The target was the subtilin biosynthesis sensor protein SpaK from Roseburia, or possibly one domain of it. Its site comprised strands and adjoining loops, with tyrosines and small nonpolar residues set among many acidic side chains.

Target sequence: MKYYTENELQNFRFEGAYIAETCAVNGIFEMILDNVTILPQNSCNRDIREMRANELKLKIREPEITAFVEEGYKVYDADGNLKEKKEDILIAAEDQAAKLKELEGCEIYSIEQEKGVYTVSIDTEDHTFMIKVSGSADAEEWDRFLSKD

Starting design, an 82-residue helical minibinder: MSEEARRELEELIESTNPVKIRKEGLALIAEVLAEAAAEGGISEDDREVVARALRAIGYADKLSPEQREALEELQAALEALS

A model of the two together, with the target as the first chain:
Amino acid sequence: MKYYTENELQNFRFEGAYIAETCAVNGIFEMILDNVTILPQNSCNRDIREMRANELKLKIREPEITAFVEEGYKVYDADGNLKEKKEDILIAAEDQAAKLKELEGCEIYSIEQEKGVYTVSIDTEDHTFMIKVSGSADAEEWDRFLSKD
Amino acid sequence: MSEEARRELEELIESTNPVKIRKEGLALIAEVLAEAAAEGGISEDDREVVARALRAIGYADKLSPEQREALEELQAALEALS
């Protein structure tokens, strides 16, 4: 990859990116993302505006998945009455790698970091999955900048 | 409002799909209100359908700050229509 950043997660906008590939085995947590926004504050961004990248590789160093959840939800009618409630479904450790592979092609809702814990939220057509990954750093690699439309 | 748009809004109001409500609802309402403004107003029946859809979206758990702002703008736009 031509461009590299470390610990600049906050200088990207991942909302609306798509998951092209994932890998979460053997001490590795990596995703290849399409349609990532690169903010002007990014150390590789020489423009004064937002840019984009495809095939951006996100790596979490020394990763450990500490939660993987199909998030529950509540849906209300127009009068504020509860129509449906679903509880969280925890994804068992032995199923997590396979479940992450099933999320390829899905859209990123958000990727955030606080105190060494990365929270990756992913939308499917009808659910949101939340993955917490502890790690020592985030690293980002991509080949080129694309203009925003 | 077209019959197709009314059907889509009514399906949204009755939906239990939390991702669809959050992601598709605001865009659909924006389109309906833009069309109503271009036509010079909105019927009282159509206004009620749009208002119900906006309320249903407003109860969603995972609206982003940007989506919450968009919701408020659409509520104001509906109120401004004759």

All structures and binding effects described here were computed, not measured. Each step was made on the current lead, meaning the best design up to that point. Replaced residues always belong to the binder, and their contact partners to the target.

Step 1 was Val19Gln, in helix 2, where valine rested against target Asp123, Glu125, Asp126 and His127. Relative to the starting design, the replacement was predicted to be highly detrimental to binding. The variant could not be placed reliably on the target, perhaps because a longer, polar side chain fitted poorly against this loop.

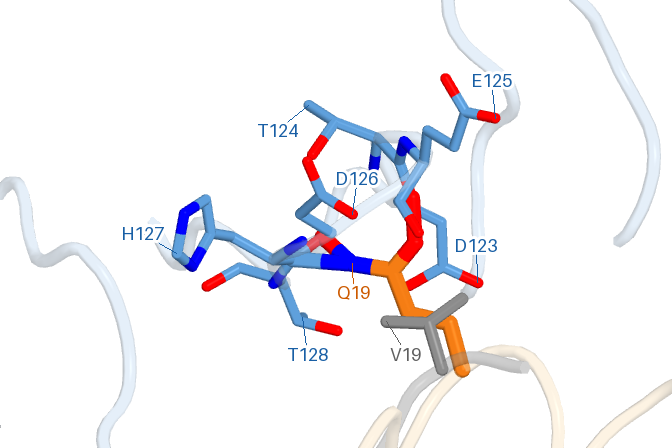
Val19Gln beside target Asp123 to Thr128, with the old side chain in gray, the new one in orange and target residues in blue. Here and below, any dashes link polar atoms that lie close in one sampled model; the description keeps to bonds found in a majority of the models.

Step 2 combined Asp45Glu in helix 3 with Ala60Leu in the following loop; neither original residue touched the target consistently. Swapped into the starting design, the pair boosted predicted binding and gave a new lead. Leu60 lay against target Val75 and the backbone of binder Ser64 hydrogen-bonded to Tyr109, although binder Ile21 and Arg55 lost packing contacts. Since Glu45 made no lasting contact, the nonpolar leucine was the more plausible contributor, but it was not tested alone.

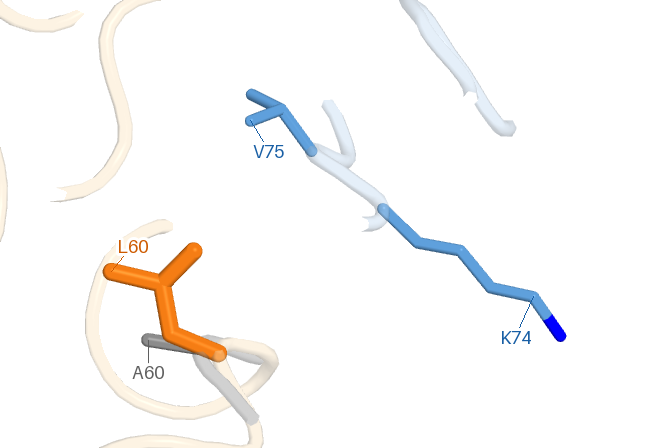
Ala60Leu with target Lys74 and Val75.

Step 3 introduced Val19Ala, facing the target loop around Asp126, and Leu60Arg, where leucine touched Val75. Given these replacements, the variant was expected to fall far short of the current lead in binding. No dependable binding geometry emerged. Shrinking one nonpolar contact or putting a charge at the other could each have been responsible.

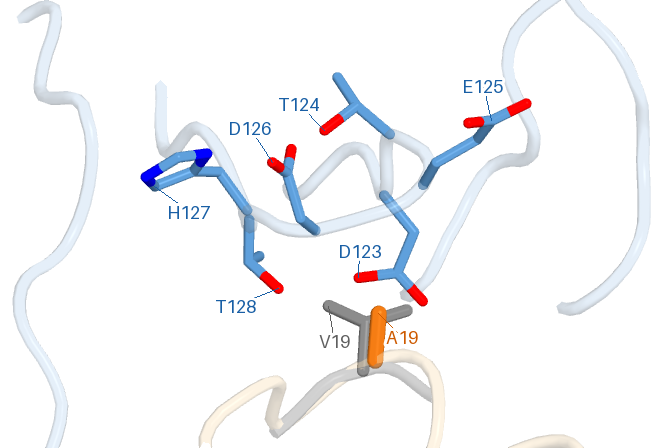
Val19Ala, overlaid on the earlier design's pose, with target Asp123 to Thr128.

Step 4 paired Ile13Leu in helix 1 with Thr16Gly in the next loop. The Ile13 backbone had hydrogen-bonded to target Lys83, and Thr16 had both packed against and hydrogen-bonded to Glu84. This variant's modelled binding was much weaker than that of the current lead. Both new residues only grazed the target, and binder Glu14 and Ser15 also lost backbone bonds to Lys83. Glycine, being flexible and without a side chain, may have loosened the whole segment.

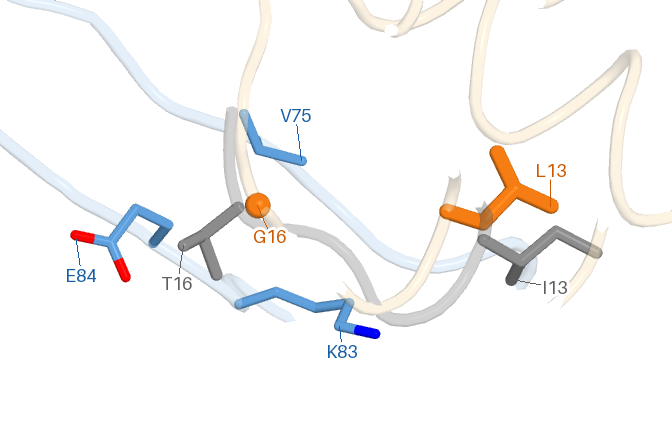
Thr16Gly and Ile13Leu with target Val75, Lys83 and Glu84.

Step 5 examined Gln67Asp in helix 4, where glutamine had only brushed target Tyr109. Predicted binding was enhanced, and the replacement was carried forward. Asp67 packed against Tyr109 and hydrogen-bonded to it, while binder Ser64 and Tyr59 gained packing on Tyr109 and Ala78, respectively. A carboxylate is a good acceptor for a tyrosine hydroxyl, which may have outweighed both its nearness to target Glu15 and the loss of a salt bridge from binder Lys62 to Glu71.

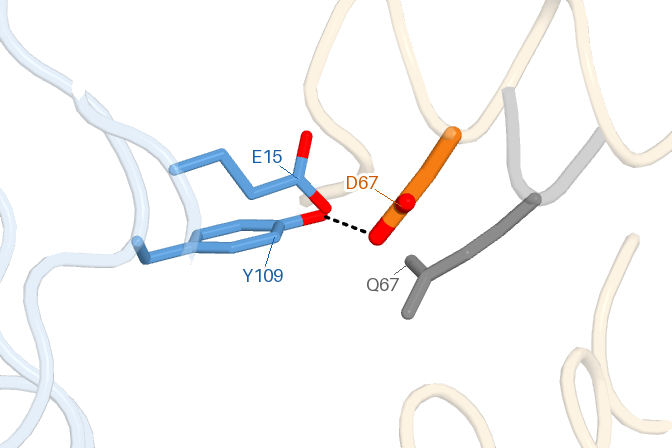
Gln67Asp with target Glu15 and Tyr109.

Step 6 placed Lys62Arg and Ser64Arg in the loop before helix 4. Lys62 had contacted target Glu71, Gly72 and Asp88, and Ser64 had contacted Tyr109. The pair was predicted to be neutral for binding, and the lead stood. Both arginines formed salt bridges with Glu71, and Arg64 hydrogen-bonded to target Ser110 and Ser121. The cost of desolvating and ordering long side chains may have offset these additions.

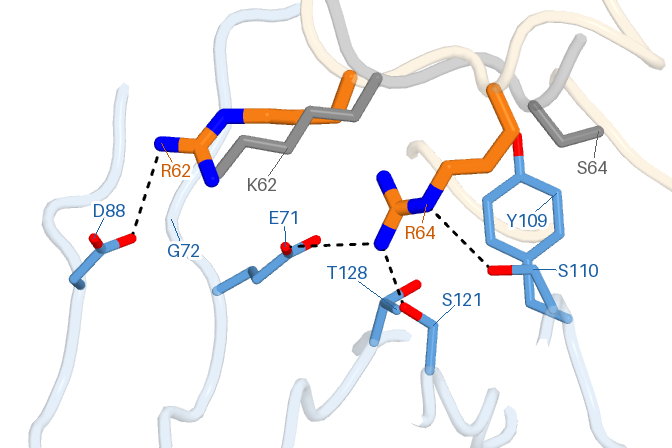
Ser64Arg and Lys62Arg with target residues including Glu71, Asp88 and Tyr109.

Step 7 repeated Lys62Arg and Ser64Arg together with Glu66Ser, in helix 4, where glutamate lay near target Glu15 and Glu112. Introduced into the current lead, the three improved computed binding, and all were retained. The arginines made much the same contacts as in step 6, while Ser66 lightly touched Glu15. The comparison pointed to Glu66Ser as the deciding change in this background, probably through relief of charge repulsion.

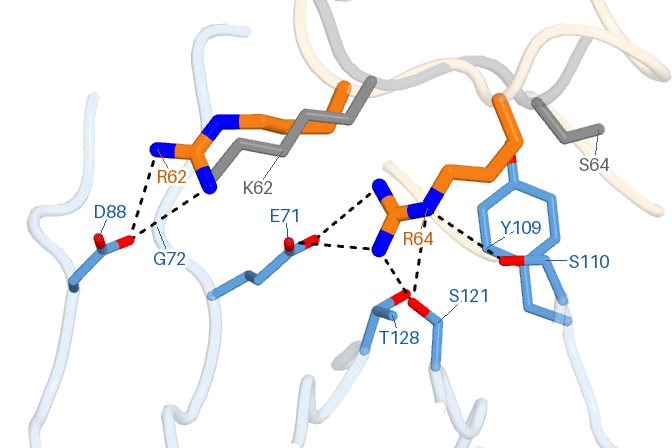
Ser64Arg and Lys62Arg with target residues including Glu71, Asp88, Tyr109 and Ser121.

Step 8 comprised Arg22Ser in helix 2 and Arg52Pro in helix 3. Arg22 had packed against target Tyr109, formed a salt bridge with Asp123 and hydrogen-bonded to Thr128; Arg52 had rested on Ala78. With both replaced, the variant was expected to bind far less well than the current lead. Ser22 kept no stable contact, and Pro52 scarcely reached Ala78. Loss of the Arg22 network and distortion of the helix by proline were both plausible causes.

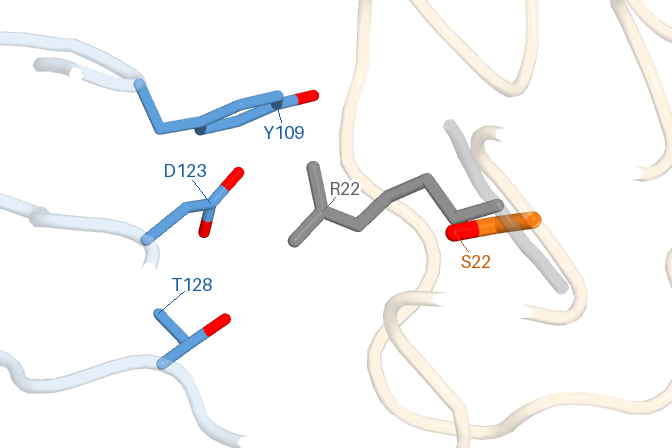
Arg22Ser with target Tyr109, Asp123 and Thr128.

Step 9 made Glu48Asp and Ala56Val in helix 3. Glu48 had no persistent partner, and Ala56 had only skimmed target Tyr76. The variant's predicted binding was stronger than that of the current lead, which it replaced. Val56 packed against target Asp77 and Ala78, whereas Asp48 stayed unengaged. The larger nonpolar side chain probably filled space beside this loop, although the replacements were not separated, and binder Ile13 and Leu60 lost their respective hydrogen bond to Lys83 and packing on Val75.

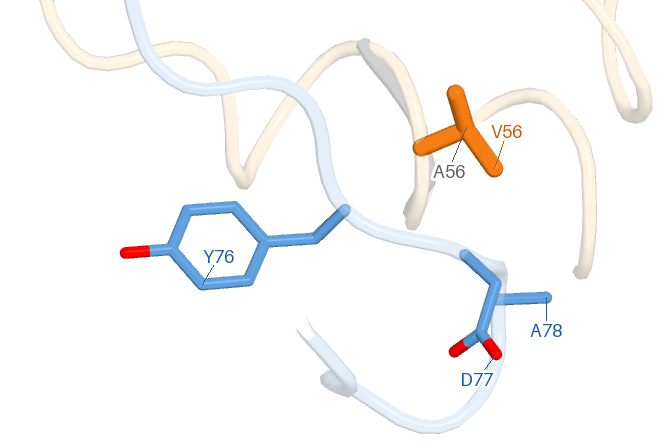
Ala56Val with target Tyr76, Asp77 and Ala78.

Step 10 examined Ile13Val, Asp61Asn and Arg62Lys. Ile13 had marginal contact with target Lys83, Asp61 lay against Tyr73 and Lys74, and Arg62 paired with Glu71 and Asp88. Computed binding was essentially unaffected, and none was kept. Val13 made a backbone hydrogen bond to Lys83, but Asn61 largely disengaged and Lys62 held only Glu71, so gains and losses may have cancelled.

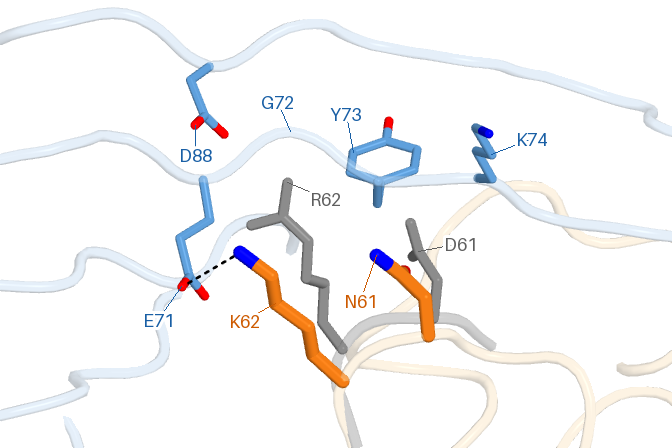
Arg62Lys and Asp61Asn with target Glu71 to Lys74 and Asp88.

Step 11 combined Val56Leu, Tyr59Ser and Leu63Trp. From helix 3, Val56 had touched target Asp77 and Ala78, and Tyr59 had covered Tyr76, Ala78 and Gly80; loop residue Leu63 had just reached Tyr109. The set was predicted to be severely detrimental to binding. No reliable complex was obtained, leaving loss of the aromatic ring and crowding by the larger residues as untested explanations.

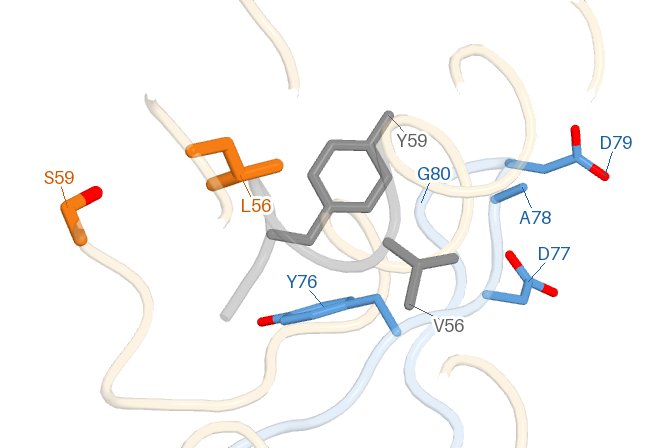
Tyr59Ser and Val56Leu, overlaid on the earlier design's pose, with target Tyr76 to Gly80.

Step 12 joined Thr16Gly with Arg64Ser. Thr16 had contacted target Lys83 and Glu84, and Arg64 had engaged Glu71, Tyr109, Ser110 and Ser121. Swapped into the current lead, the pair impaired predicted binding. Gly16 lost the hydrogen bond to Glu84, and Ser64 retained only Tyr109. A new salt bridge from binder Arg52 to target Asp79 apparently did not compensate.

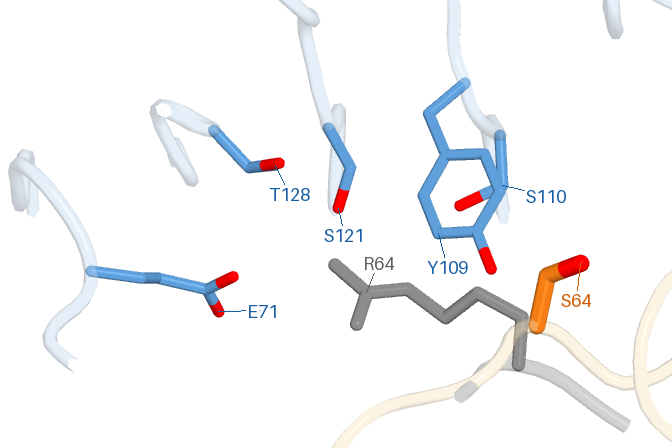
Arg64Ser with target Glu71, Tyr109, Ser110, Ser121 and Thr128.

Step 13 introduced Asn17Tyr, Arg22Val and Arg52Met. Asn17, just before helix 2, had hydrogen-bonded to the backbone of target Glu125 and touched Asp126; Arg22 had held Tyr109, Asp123 and Thr128, and Arg52 had met Ala78. Given these replacements, binding was expected to fall far below that of the current lead. The variant's placement was uncertain. Removal of Arg22, shared with step 8, was a likely contributor but was not isolated.

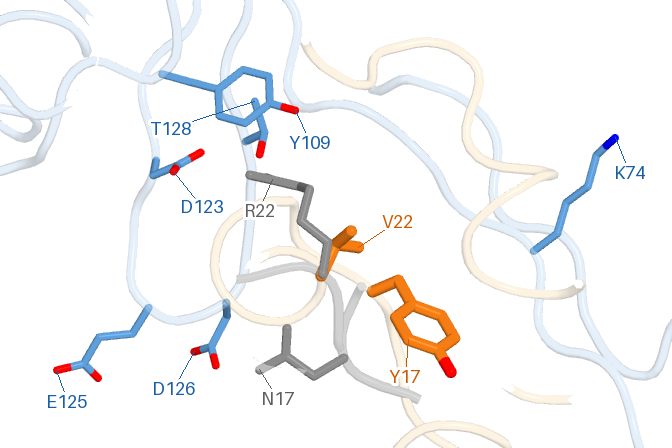
Asn17Tyr and Arg22Val with target residues including Tyr109, Asp123, Glu125 and Asp126.

Step 14 made Ala53Met in helix 3 and Ser82Asn at the C-terminus, neither position being in regular contact with the target. Modelled binding was on par with that of the current lead, which remained in place. The new residues likewise found no steady partner, consistent with the outcome.

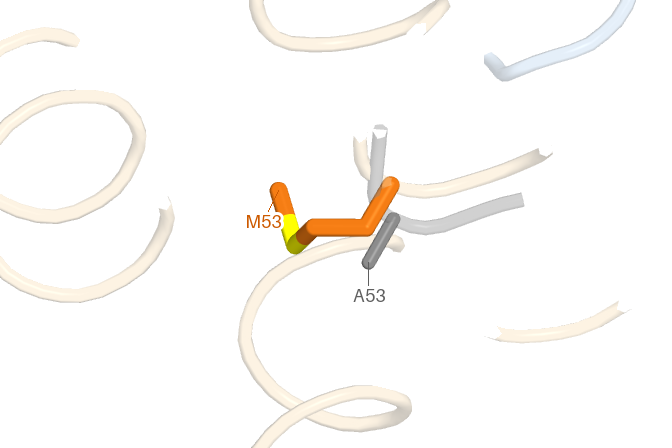
Ala53Met, with no target residue near enough to be drawn.

Step 15 examined Val19His, Arg52Asn and Asp67Trp, at positions that had contacted the target's Asp126 loop, Ala78 and Tyr109, respectively. Predicted binding was greatly diminished. His19 hydrogen-bonded to target His127 and Thr128 but no longer packed against Asp123 or Glu125. Asn52 still touched Ala78, and Trp67 lay on Tyr109 without the hydrogen bond. The new polar bonds may have been a poor substitute for valine's fit, although the other replacements could also have contributed.

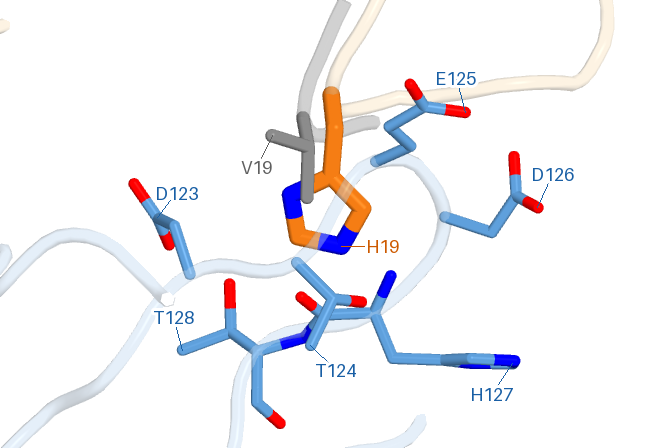
Val19His with target Asp123 to Thr128.

Step 16 tested Ser82Asn alone, where the terminal serine had no lasting target contact. Relative to the current lead, it was predicted to be neutral for binding and was not adopted. Asparagine also remained outside the interface.

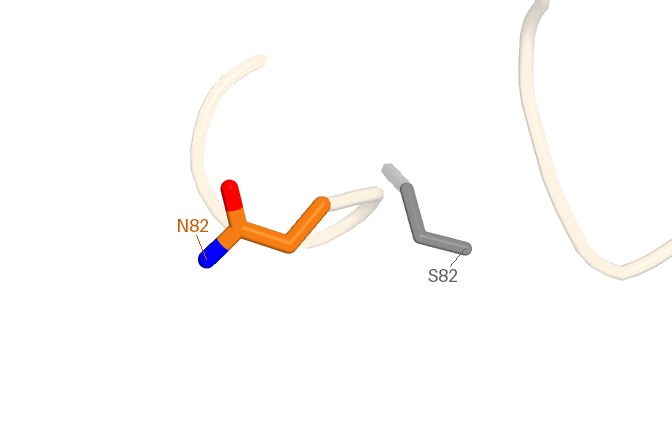
Ser82Asn, with no target residue within drawing range.

Step 17 was Ser15Gln, in the loop after helix 1, where serine lightly touched target Val75 and Lys83. Placed in the current lead, it did not appreciably alter computed binding and was set aside. Glutamine made the same glancing contacts, suggesting that its extra length found no use.

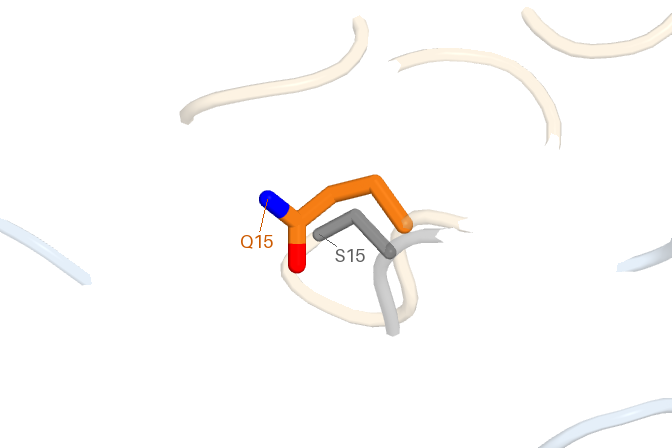
Ser15Gln, with no target residue close enough to be shown.

Step 18 combined Arg22Glu, Lys23Glu and Arg52Pro. Arg22 and Lys23 had both formed salt bridges with target Asp123, Lys23 had another with Glu107, and Arg52 had touched Ala78. The variant was expected to trail the current lead in binding by a wide margin. Glu22 hydrogen-bonded to Tyr109, but those salt bridges were gone, Glu23 sat near the like-charged Glu107, and Pro52 hardly met Ala78. Charge reversal against an acidic patch was a likely cause, possibly compounded by proline.

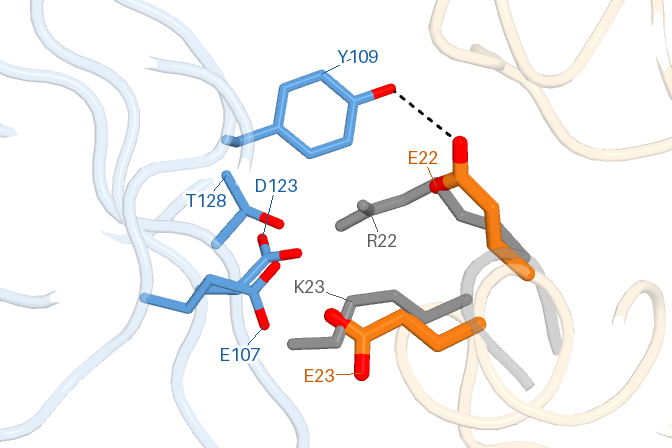
Arg22Glu and Lys23Glu with target Glu107, Tyr109, Asp123 and Thr128.

Step 19 tested Arg64Ser alone, where arginine had engaged target Glu71, Tyr109, Ser110 and Ser121. The variant's predicted binding was on par with that of the current lead, which was retained. Ser64 lost the other partners but kept its packing and backbone bond to Tyr109 and added a further hydrogen bond to it. Arginine therefore appeared dispensable here, implicating Thr16Gly in the decline at step 12.

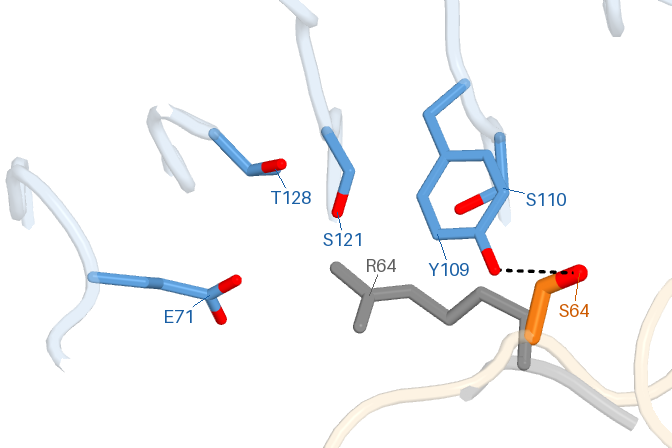
Arg64Ser beside target Glu71, Tyr109, Ser110, Ser121 and Thr128.

The best design overall was that of step 9, which was predicted to bind far better than the starting design and had a confidently modelled interface. It carried Asp45Glu, Glu48Asp, Ala56Val, Ala60Leu, Lys62Arg, Ser64Arg, Glu66Ser and Gln67Asp.

Final sequence: MSEEARRELEELIESTNPVKIRKEGLALIAEVLAEAAAEGGISEEDRDVVARALRVIGYLDRLRPSDREALEELQAALEALS

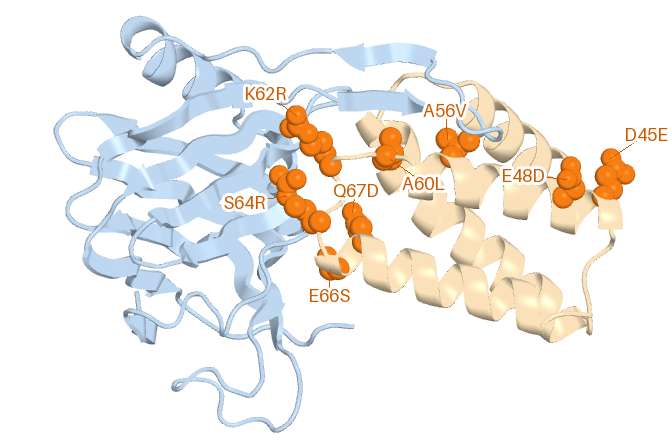
The whole final complex, with the target in pale blue, the binder in pale orange and side chains that differ from the start as orange spheres.

Taken together, the predictions favored a binder that met this acidic site with positive charges and closely fitted nonpolar groups. Around helix 2, they favored Val19 against the target's Asp126 loop, basic Arg22 and Lys23 facing Asp123 and Glu107, and small hydrogen-bonding residues, Thr16 and Asn17, at Glu84 and Glu125. Along the target stretch from Val75 to Gly80, they favored nonpolar or aromatic binder residues, namely Val56, Tyr59 and possibly Leu60, whose contact did not persist. Apart from Val19, these preferences were inferred from combined replacements.

Near target Tyr109, the predictions favored a short hydrogen-bond acceptor at binder position 67 and a small neutral residue at 66, where serine hydrogen-bonded to Glu15 in the final model. Position 64 accepted arginine or serine, both of which kept the backbone bond to Tyr109, and positions 15, 53 and 82 tolerated the replacements tried. The predictions disfavored glutamine at 19 and glutamate at 66, as well as combinations that put alanine or histidine at 19, glycine at 16, proline in helix 3 or acids at 22 and 23, or that removed Arg22 or Tyr59.